# Reading a minibinder's interface with HslV

An arginine projects from a helix of HslV, offering a binder both a charged tip to pair with and a long aliphatic stem to lean against. Our target is this ATP-dependent protease subunit, and the site runs from that helix onto strands and loops bearing leucines, acidic side chains and accessible backbone.

Target sequence: MIKLFKGTTILCVRQENSVAMAGDGQVTLGDQIIKAGARKVRRLYKGKVLAGFAGSTADAMTLLERFEARLEENSGDLMRAAVSLVKEWRLDRALRKLEALMLVADEEHTLLLSGAGDVLEPENNVAAIGSGAGFALAAARAFMESSDKKASDIARRAIEIAADICIYTDKEITVEVIGE

The starting binder, a helical protein of 93 residues: NARERSLRERLEDAREFAGDPQLYLGQLFSIFHEANKYLPSNPALAGVAAEVEADLYASAGHPVYEEKLRFPRRVVGADSEQARALLAIKEAQ

The predicted pose of the binder on its target:
Amino acid sequence: MIKLFKGTTILCVRQENSVAMAGDGQVTLGDQIIKAGARKVRRLYKGKVLAGFAGSTADAMTLLERFEARLEENSGDLMRAAVSLVKEWRLDRALRKLEALMLVADEEHTLLLSGAGDVLEPENNVAAIGSGAGFALAAARAFMESSDKKASDIARRAIEIAADICIYTDKEITVEVIGE
Amino acid sequence: NARERSLRERLEDAREFAGDPQLYLGQLFSIFHEANKYLPSNPALAGVAAEVEADLYASAGHPVYEEKLRFPRRVVGADSEQARALLAIKEAQ
């Protein structure tokens, strides 16, 4: 019997000329850690797009593959690719059942994508998904208001703080950056 | 104006899926946000902003509309200002 996997925290921080996306490496089943060091943030489209996901690894791989195809079809236009993916995700029977949230970012936009038709741009240049998202977001906002840290430093430090609070978040942090 | 054309294209595409409120309203919320974000610096967006707002008014009574309003609260960082603006549309109807 296989239970739902949890234990994902993804944070994206945007500054004027850069964007960083960070994720922890923990995979949890119930209250038990069953994998550490999982990479939940990827670089796509020749390194010009960052993508992070919350959901099973299998679902994530399927969606990332489809998203990269939509990026290629749309010459790297993030919004067009995102809209195309969300439509496919909602309307295709095989994809419709996949339960995940994705954060994607390029030089200009950060977008949250869902299987329910959502393409959302965060208002404050920061977004988070997953079990530790609230803790990571609060820490990131504090750093953005009170420091001159780079986006990558903010993203890493905010997830480290979340890991001290959230049992589903660890400190095996991957960070990907555009523009730093 | 490339942004005006892009948003108008997305609105027309979204209207083809009006029979799927989850997809339709998800797209309308996205278009509404972008149009209003850039409207102060790009007045050419006024037309498409008004059109998407009209579509939102026409759909504000649908149960999925309120479901979408609640979504940003469950996804940290997604947007509280967008939710307030979309709630104002619902309440004005």

Structures and outcomes alike come from computation, not from experiment. Each variant is built on the current lead, the best design so far, and compared with it.

## L23R and K37R

The binder's Leu23, on helix 2, rests against the target's Lys87, Arg90 and Leu91, while Lys37, farther along that binder helix, pairs with target Glu121. With both replaced by arginine, the variant is predicted to lose much of its affinity, and no reliable complex emerges. K37R preserves the charge, so suspicion falls on L23R, which puts a cation beside basic target residues, though the replacements are not tested separately.

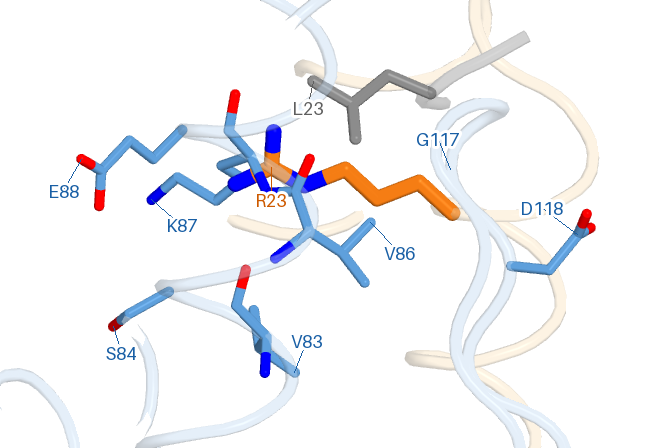
L23R laid onto the earlier pose near target Val86, Lys87 and Gly117, with the old side chain gray, the new one orange and target residues blue. Each close-up shows one of several predicted models, with close polar atoms joined by dashes; only those that persist from model to model count as bonds in the text.

## R3K and D20R

Arg3 on binder helix 1 only grazes the target's His109, whereas the binder's loop residue Asp20 forms a salt bridge with target Arg90. With R3K and D20R, predicted binding goes down sharply. The binder cannot be placed with confidence. Charge reversal is the likelier cause, since it turns an attractive pair into one arginine facing another.

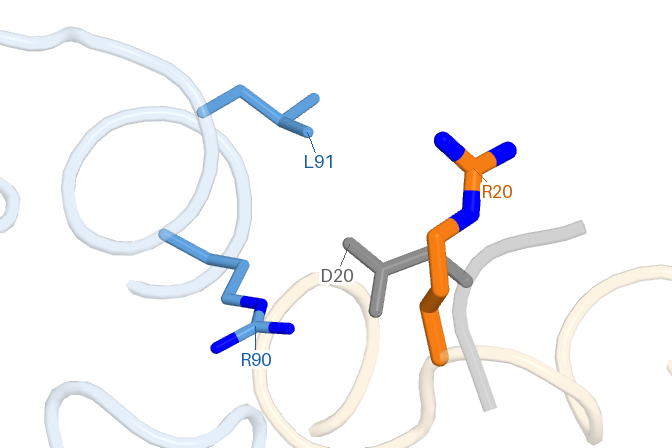
D20R laid onto the earlier pose, beside target Arg90 and Leu91.

## E81R

Glu81, on binder helix 5, brushes the target's Glu123. The E81R mutant is expected to bind far less avidly than the current lead. It has no dependable pose, and the contacts do not explain why: on charge alone, arginine ought to suit a neighboring glutamate.

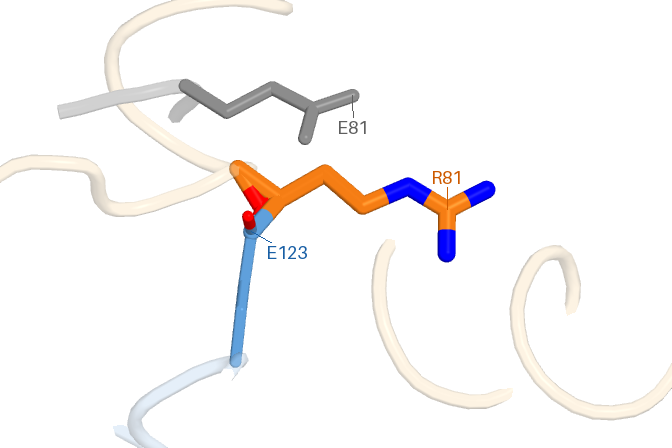
E81R shown with target Glu123.

## G77T

Gly77 sits in a binder loop, in glancing contact with the target's Glu123, Val126 and Leu137. The G77T variant suffers a large loss of predicted affinity, and its placement becomes uncertain. Glycine allows backbone angles and close approaches that a β-branched residue resists, so threonine may distort or crowd the loop. The starting design remains the lead.

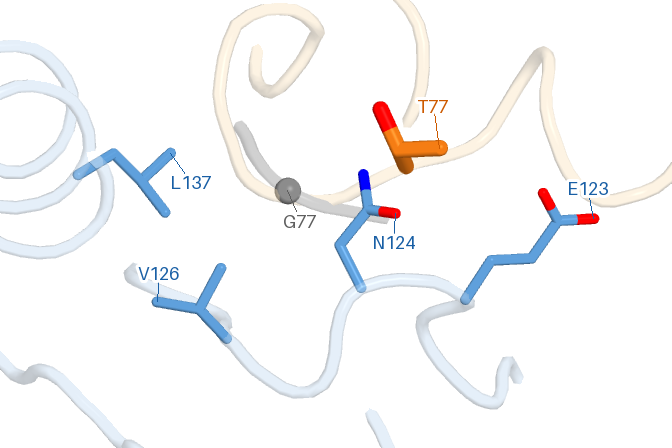
G77T near target Glu123, Asn124, Val126 and Leu137.

## S6F and H33Q

Ser6 on binder helix 1 has no persistent partner, and His33 on helix 2 lies against the target's Glu121. With S6F and H33Q, computed binding goes up, and both are carried forward.

Phe6 now covers target Met79 and Arg80, while the binder's Arg10 shifts from Met79 to target Val83. Gln33 retains the contact with Glu121 and adds a hydrogen bond to its backbone. The binder's Asp79 also loses its contact with the like-charged target Glu123. Any of these changes could help, and neither replacement can take sole credit.

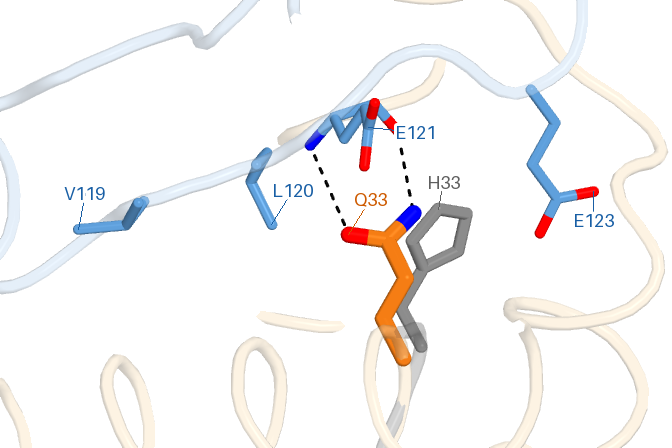
H33Q alongside target Val119, Leu120, Glu121 and Glu123.

## R70A and E81R

Arg70 on binder helix 4 makes no lasting contact, and in this lead the binder's Glu81 has a backbone hydrogen bond with target Glu123. The R70A/E81R mutant is predicted to bind more avidly than the current lead, and takes its place.

Ala70 stays clear of the target, Arg81 keeps the backbone bond, and the binder's Tyr38 gains a hydrogen bond to target His109. E81R alone was very damaging in the starting design, so its effect appears to depend on context. Whether R70A or the previously adopted replacements make the difference is unresolved.

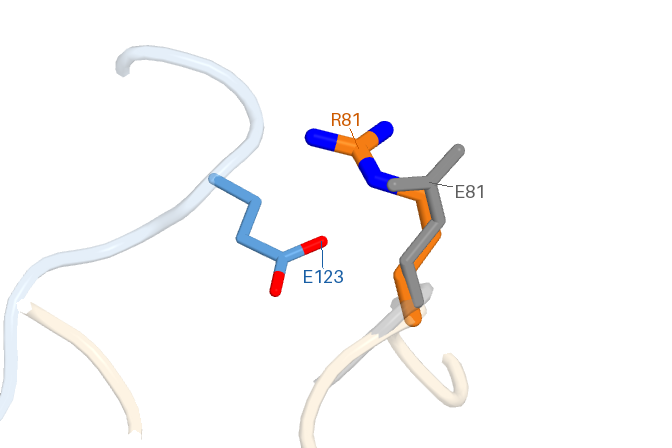
E81R next to target Glu123.

## L23H and Q33A

On binder helix 2, Leu23 nestles among the target's Lys87, Arg90 and Leu91, and Gln33 bonds to the backbone of target Glu121. The L23H/Q33A variant loses a great deal of modelled affinity, leaving no trustworthy pose. Histidine is probably a poor match for an aliphatic surface, and alanine cannot make glutamine's side-chain hydrogen bond. Either or both could be responsible.

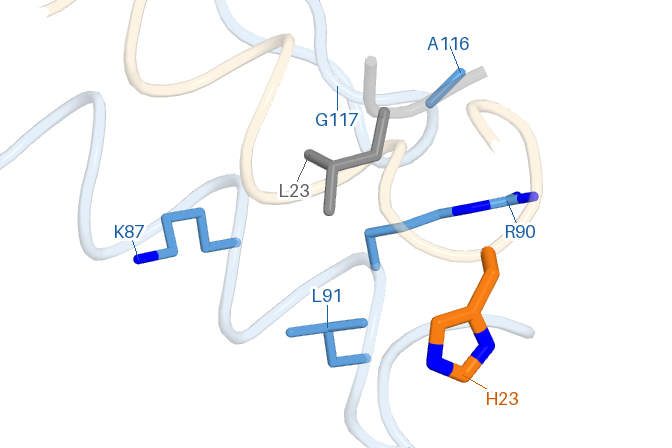
L23H laid onto the earlier pose, near target Lys87, Arg90 and Leu91.

## F17D and Q33K

Phe17 on binder helix 1 lies across the target's Lys87 and Leu91, while the binder's Gln33 engages the backbone of target Glu121. With F17D and Q33K, predicted binding falls steeply, and the model finds no convincing arrangement. Aspartate would substitute a small charged group for a broad hydrophobic face, and lysine may not reproduce the amide's bonding geometry. Nearby opposite charges on the target apparently do not compensate.

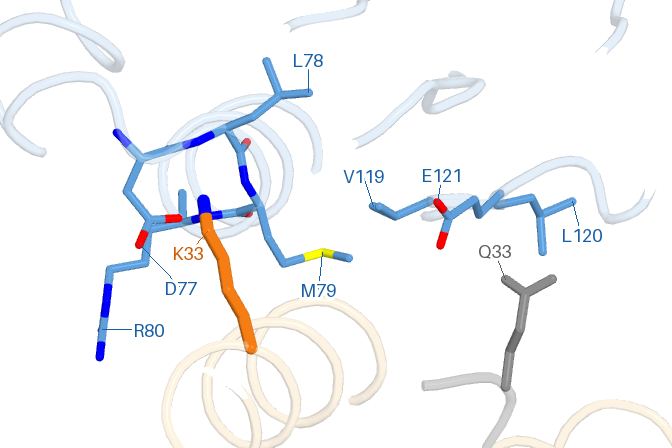
Q33K laid onto the earlier pose, with target Met79, Arg80 and Glu121 among the residues drawn.

## S80N and Q82N

The binder's Ser80, in the loop before helix 5, touches target Glu123, and Gln82 within that helix makes a backbone hydrogen bond with the same glutamate. The S80N/Q82N mutant is expected to bind less avidly than the current lead.

Asn80 only skims Glu123, and Asn82 has no regular partner. The binder's Arg81 also loses its backbone bond and its Val75 leaves target Ile129, although its Lys37 gains packing against target Glu121. This suggests that the start of helix 5 has loosened from the target.

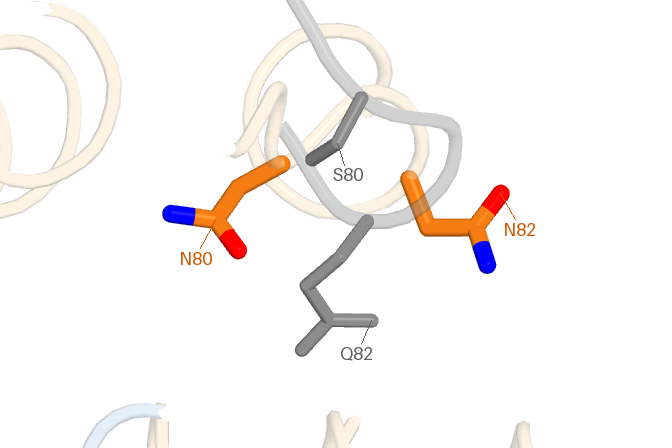
S80N and Q82N, with the old binder laid onto the new pose and no target residue near enough to draw.

## D20L and K68E

The binder's Asp20 pairs with target Arg90. Lys68, on binder helix 4, pairs with target Asp118 and donates a hydrogen bond to the backbone of target Ala116. The D20L/K68E variant loses heavily in computed affinity and cannot be positioned reliably. Neither new side chain can sustain the old salt bridge, and Glu68 would face another acid, so both replacements plausibly contribute.

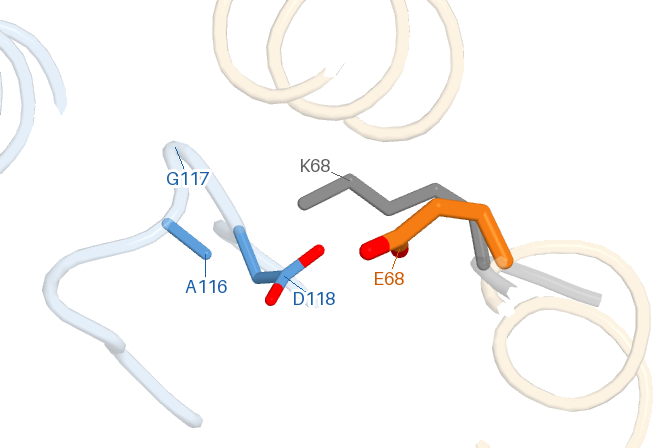
K68E laid onto the earlier pose, by target Ala116, Gly117 and Asp118.

## F6L

The binder's Phe6 spans target Met79 and Arg80. With F6L, modelled binding goes down. Leu6 still reaches Arg80 but misses Met79, and elsewhere the binder's Tyr38 and Ser80 lose touch with target His109 and Glu123, respectively. This single replacement shows that position 6 matters in its own right, probably because the ring covers surface that leucine cannot.

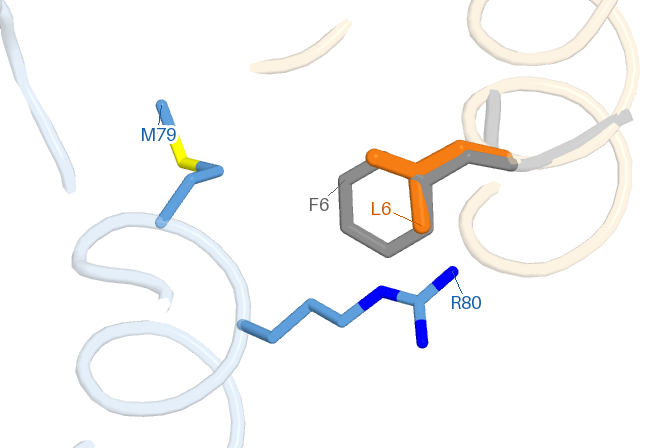
F6L with target Met79 and Arg80.

## P72V

Pro72, within binder helix 4, makes only marginal contact with the target's Leu120. The P72V mutant is predicted to bind more avidly than the current lead, and is carried forward.

Val72 sits against Leu120, and the binder's Val76 now meets target Leu120 and Glu123. In exchange, the binder's Val75 gives up a backbone bond with target Ala128 and contact with target Ile129, and its Ser80 leaves Glu123. Better coverage of the leucine is a likely reason for the gain, and removing proline may also regularize the helix.

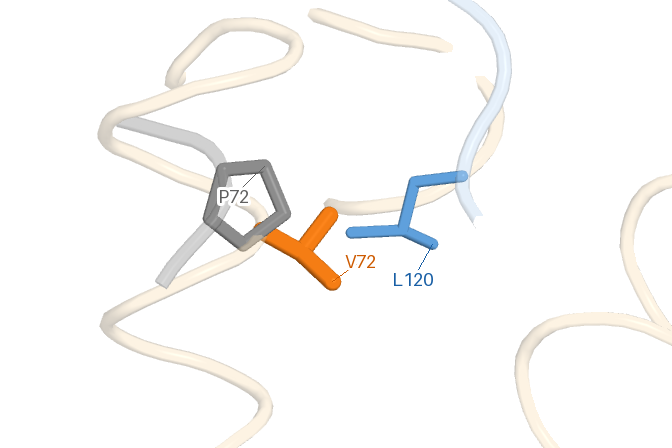
P72V beside target Leu120.

## E9D and V75F

Glu9 on binder helix 1 forms a salt bridge with target Arg80, and Val75 on binder helix 4 touches target Leu112. The E9D/V75F variant roughly keeps its predicted affinity, so the lead is unchanged.

Phe75 reaches the target's Leu103, Leu112, Leu120, Pro122 and Ala127, but the shorter Asp9 loses its salt bridge, and the bond from binder Tyr38 to target His109 disappears. Gains and losses may cancel, although it is also possible that neither replacement matters much.

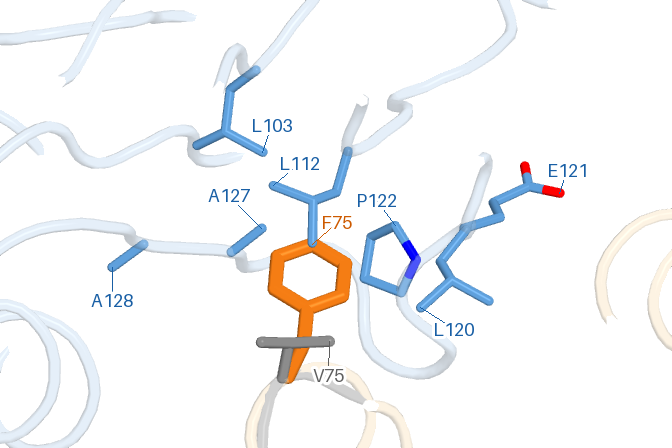
V75F among target Leu103, Leu112, Leu120, Pro122 and Ala127.

## V76R and R81K

Val76 on binder helix 4 contacts the target's Leu120 and Glu123, and the binder's Arg81 has a backbone bond with that glutamate. With V76R and R81K, computed binding drops severely and no credible pose remains. R81K is conservative, so the more probable culprit is the long, charged Arg76 in a place where valine fitted against leucine.

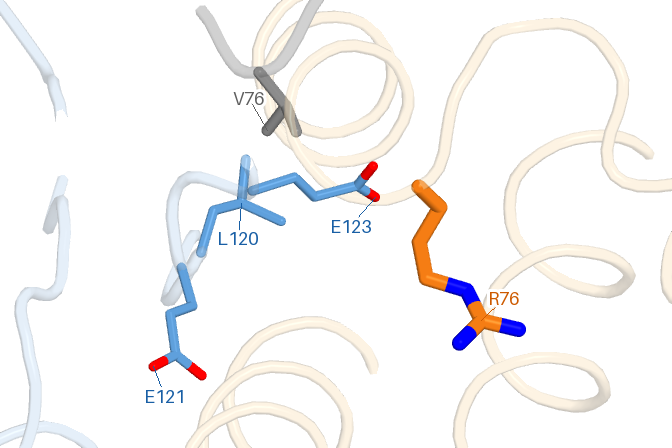
V76R laid onto the earlier pose, near target Leu120, Glu121 and Glu123.

## F71I

Phe71, on binder helix 4, lies over the target's strand residues Leu112, Asp118 and Leu120. The F71I mutant is expected to bind much less avidly than the current lead, with no well-defined complex. Isoleucine is also hydrophobic, so the position seems to depend on the reach and flat shape of the ring.

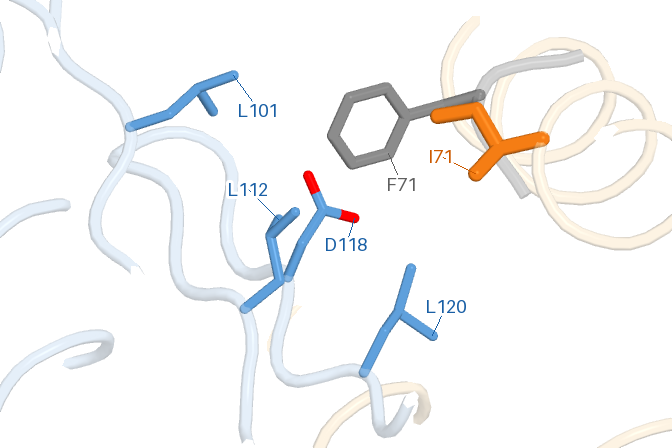
F71I laid onto the earlier pose, with target Leu101, Leu112, Asp118 and Leu120.

## R84K

Arg84 on binder helix 5 has no consistent contact with the target. The R84K variant keeps about the same modelled affinity and is not adopted. Lys84 is likewise unengaged, as suits a conservative change outside the interface. The binder's Tyr38 loses its bond to target His109 at no evident cost.

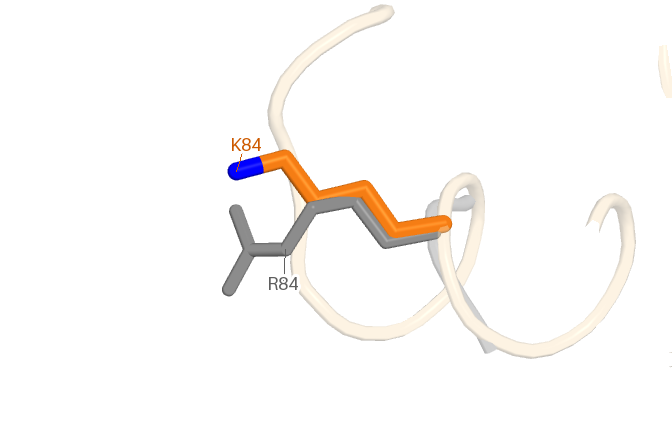
R84K, with no target residue close enough to draw.

## Q22Y

Gln22, on binder helix 2, leans on the target's Arg90 and Ala116. With Q22Y, predicted binding stays about where it is, and the lead stands. Tyr22 touches the same residues, while binder Tyr38 again lets go of target His109. The larger ring apparently finds little extra to use here.

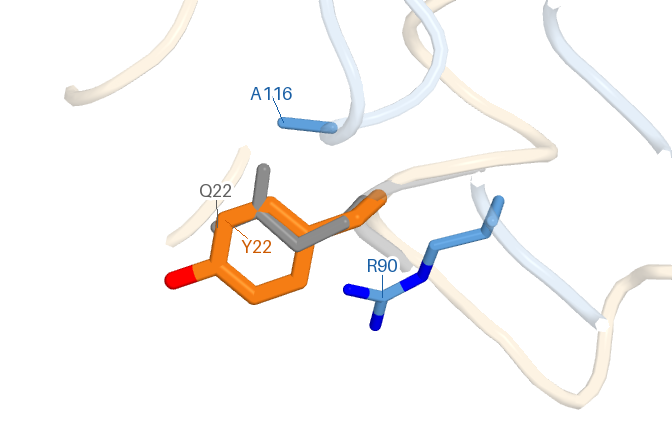
Q22Y with target Arg90 and Ala116.

## The final design

The best design is the P72V variant, which also carries S6F, H33Q, R70A and E81R. It is predicted to bind far better than the starting design, and its interface is modelled with confidence.

Final sequence: NARERFLRERLEDAREFAGDPQLYLGQLFSIFQEANKYLPSNPALAGVAAEVEADLYASAGHPVYEEKLAFVRRVVGADSRQARALLAIKEAQ

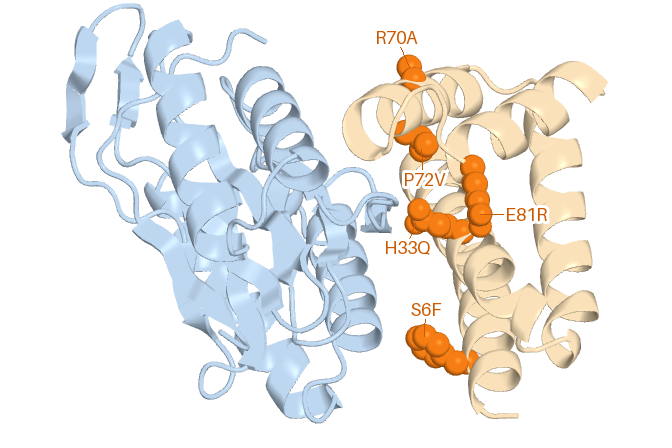
The whole final complex, with the target pale blue, the binder pale orange and side chains that differ from the start as orange spheres.

## What HslV wants from a binder

The predictions favor well-fitted hydrophobic side chains on both parts of the site. Single replacements give the clearest evidence: phenylalanine at binder position 71 over the target's Leu112 and Leu120, valine at 72 against Leu120, and phenylalanine at 6 across target Met79 and Arg80. Paired replacements suggest, less directly, keeping the binder's Phe17 and Leu23 against target Lys87 and Leu91, and its Val76 against target Leu120.

Around this packing, the favored models match charges: binder Glu9, Asp13 and Asp20 meet target Arg80, Lys87 and Arg90, while binder Lys37 and Lys68 meet target Glu121 and Asp118. The binder's neutral, polar Gln27, Ser30 and Gln33 bond to the target backbone at Gly117, Val119 and Glu121, and binder positions 81 and 82 hold target Glu123 through backbone hydrogen bonds.

The predictions argue against putting charges at the hydrophobic positions, reversing charges in salt bridges, trimming the phenylalanines, or crowding the binder's Gly77. Binder positions 22 and 84 tolerate the replacements tried, while a replacement at 81 needs judging in the design that will carry it.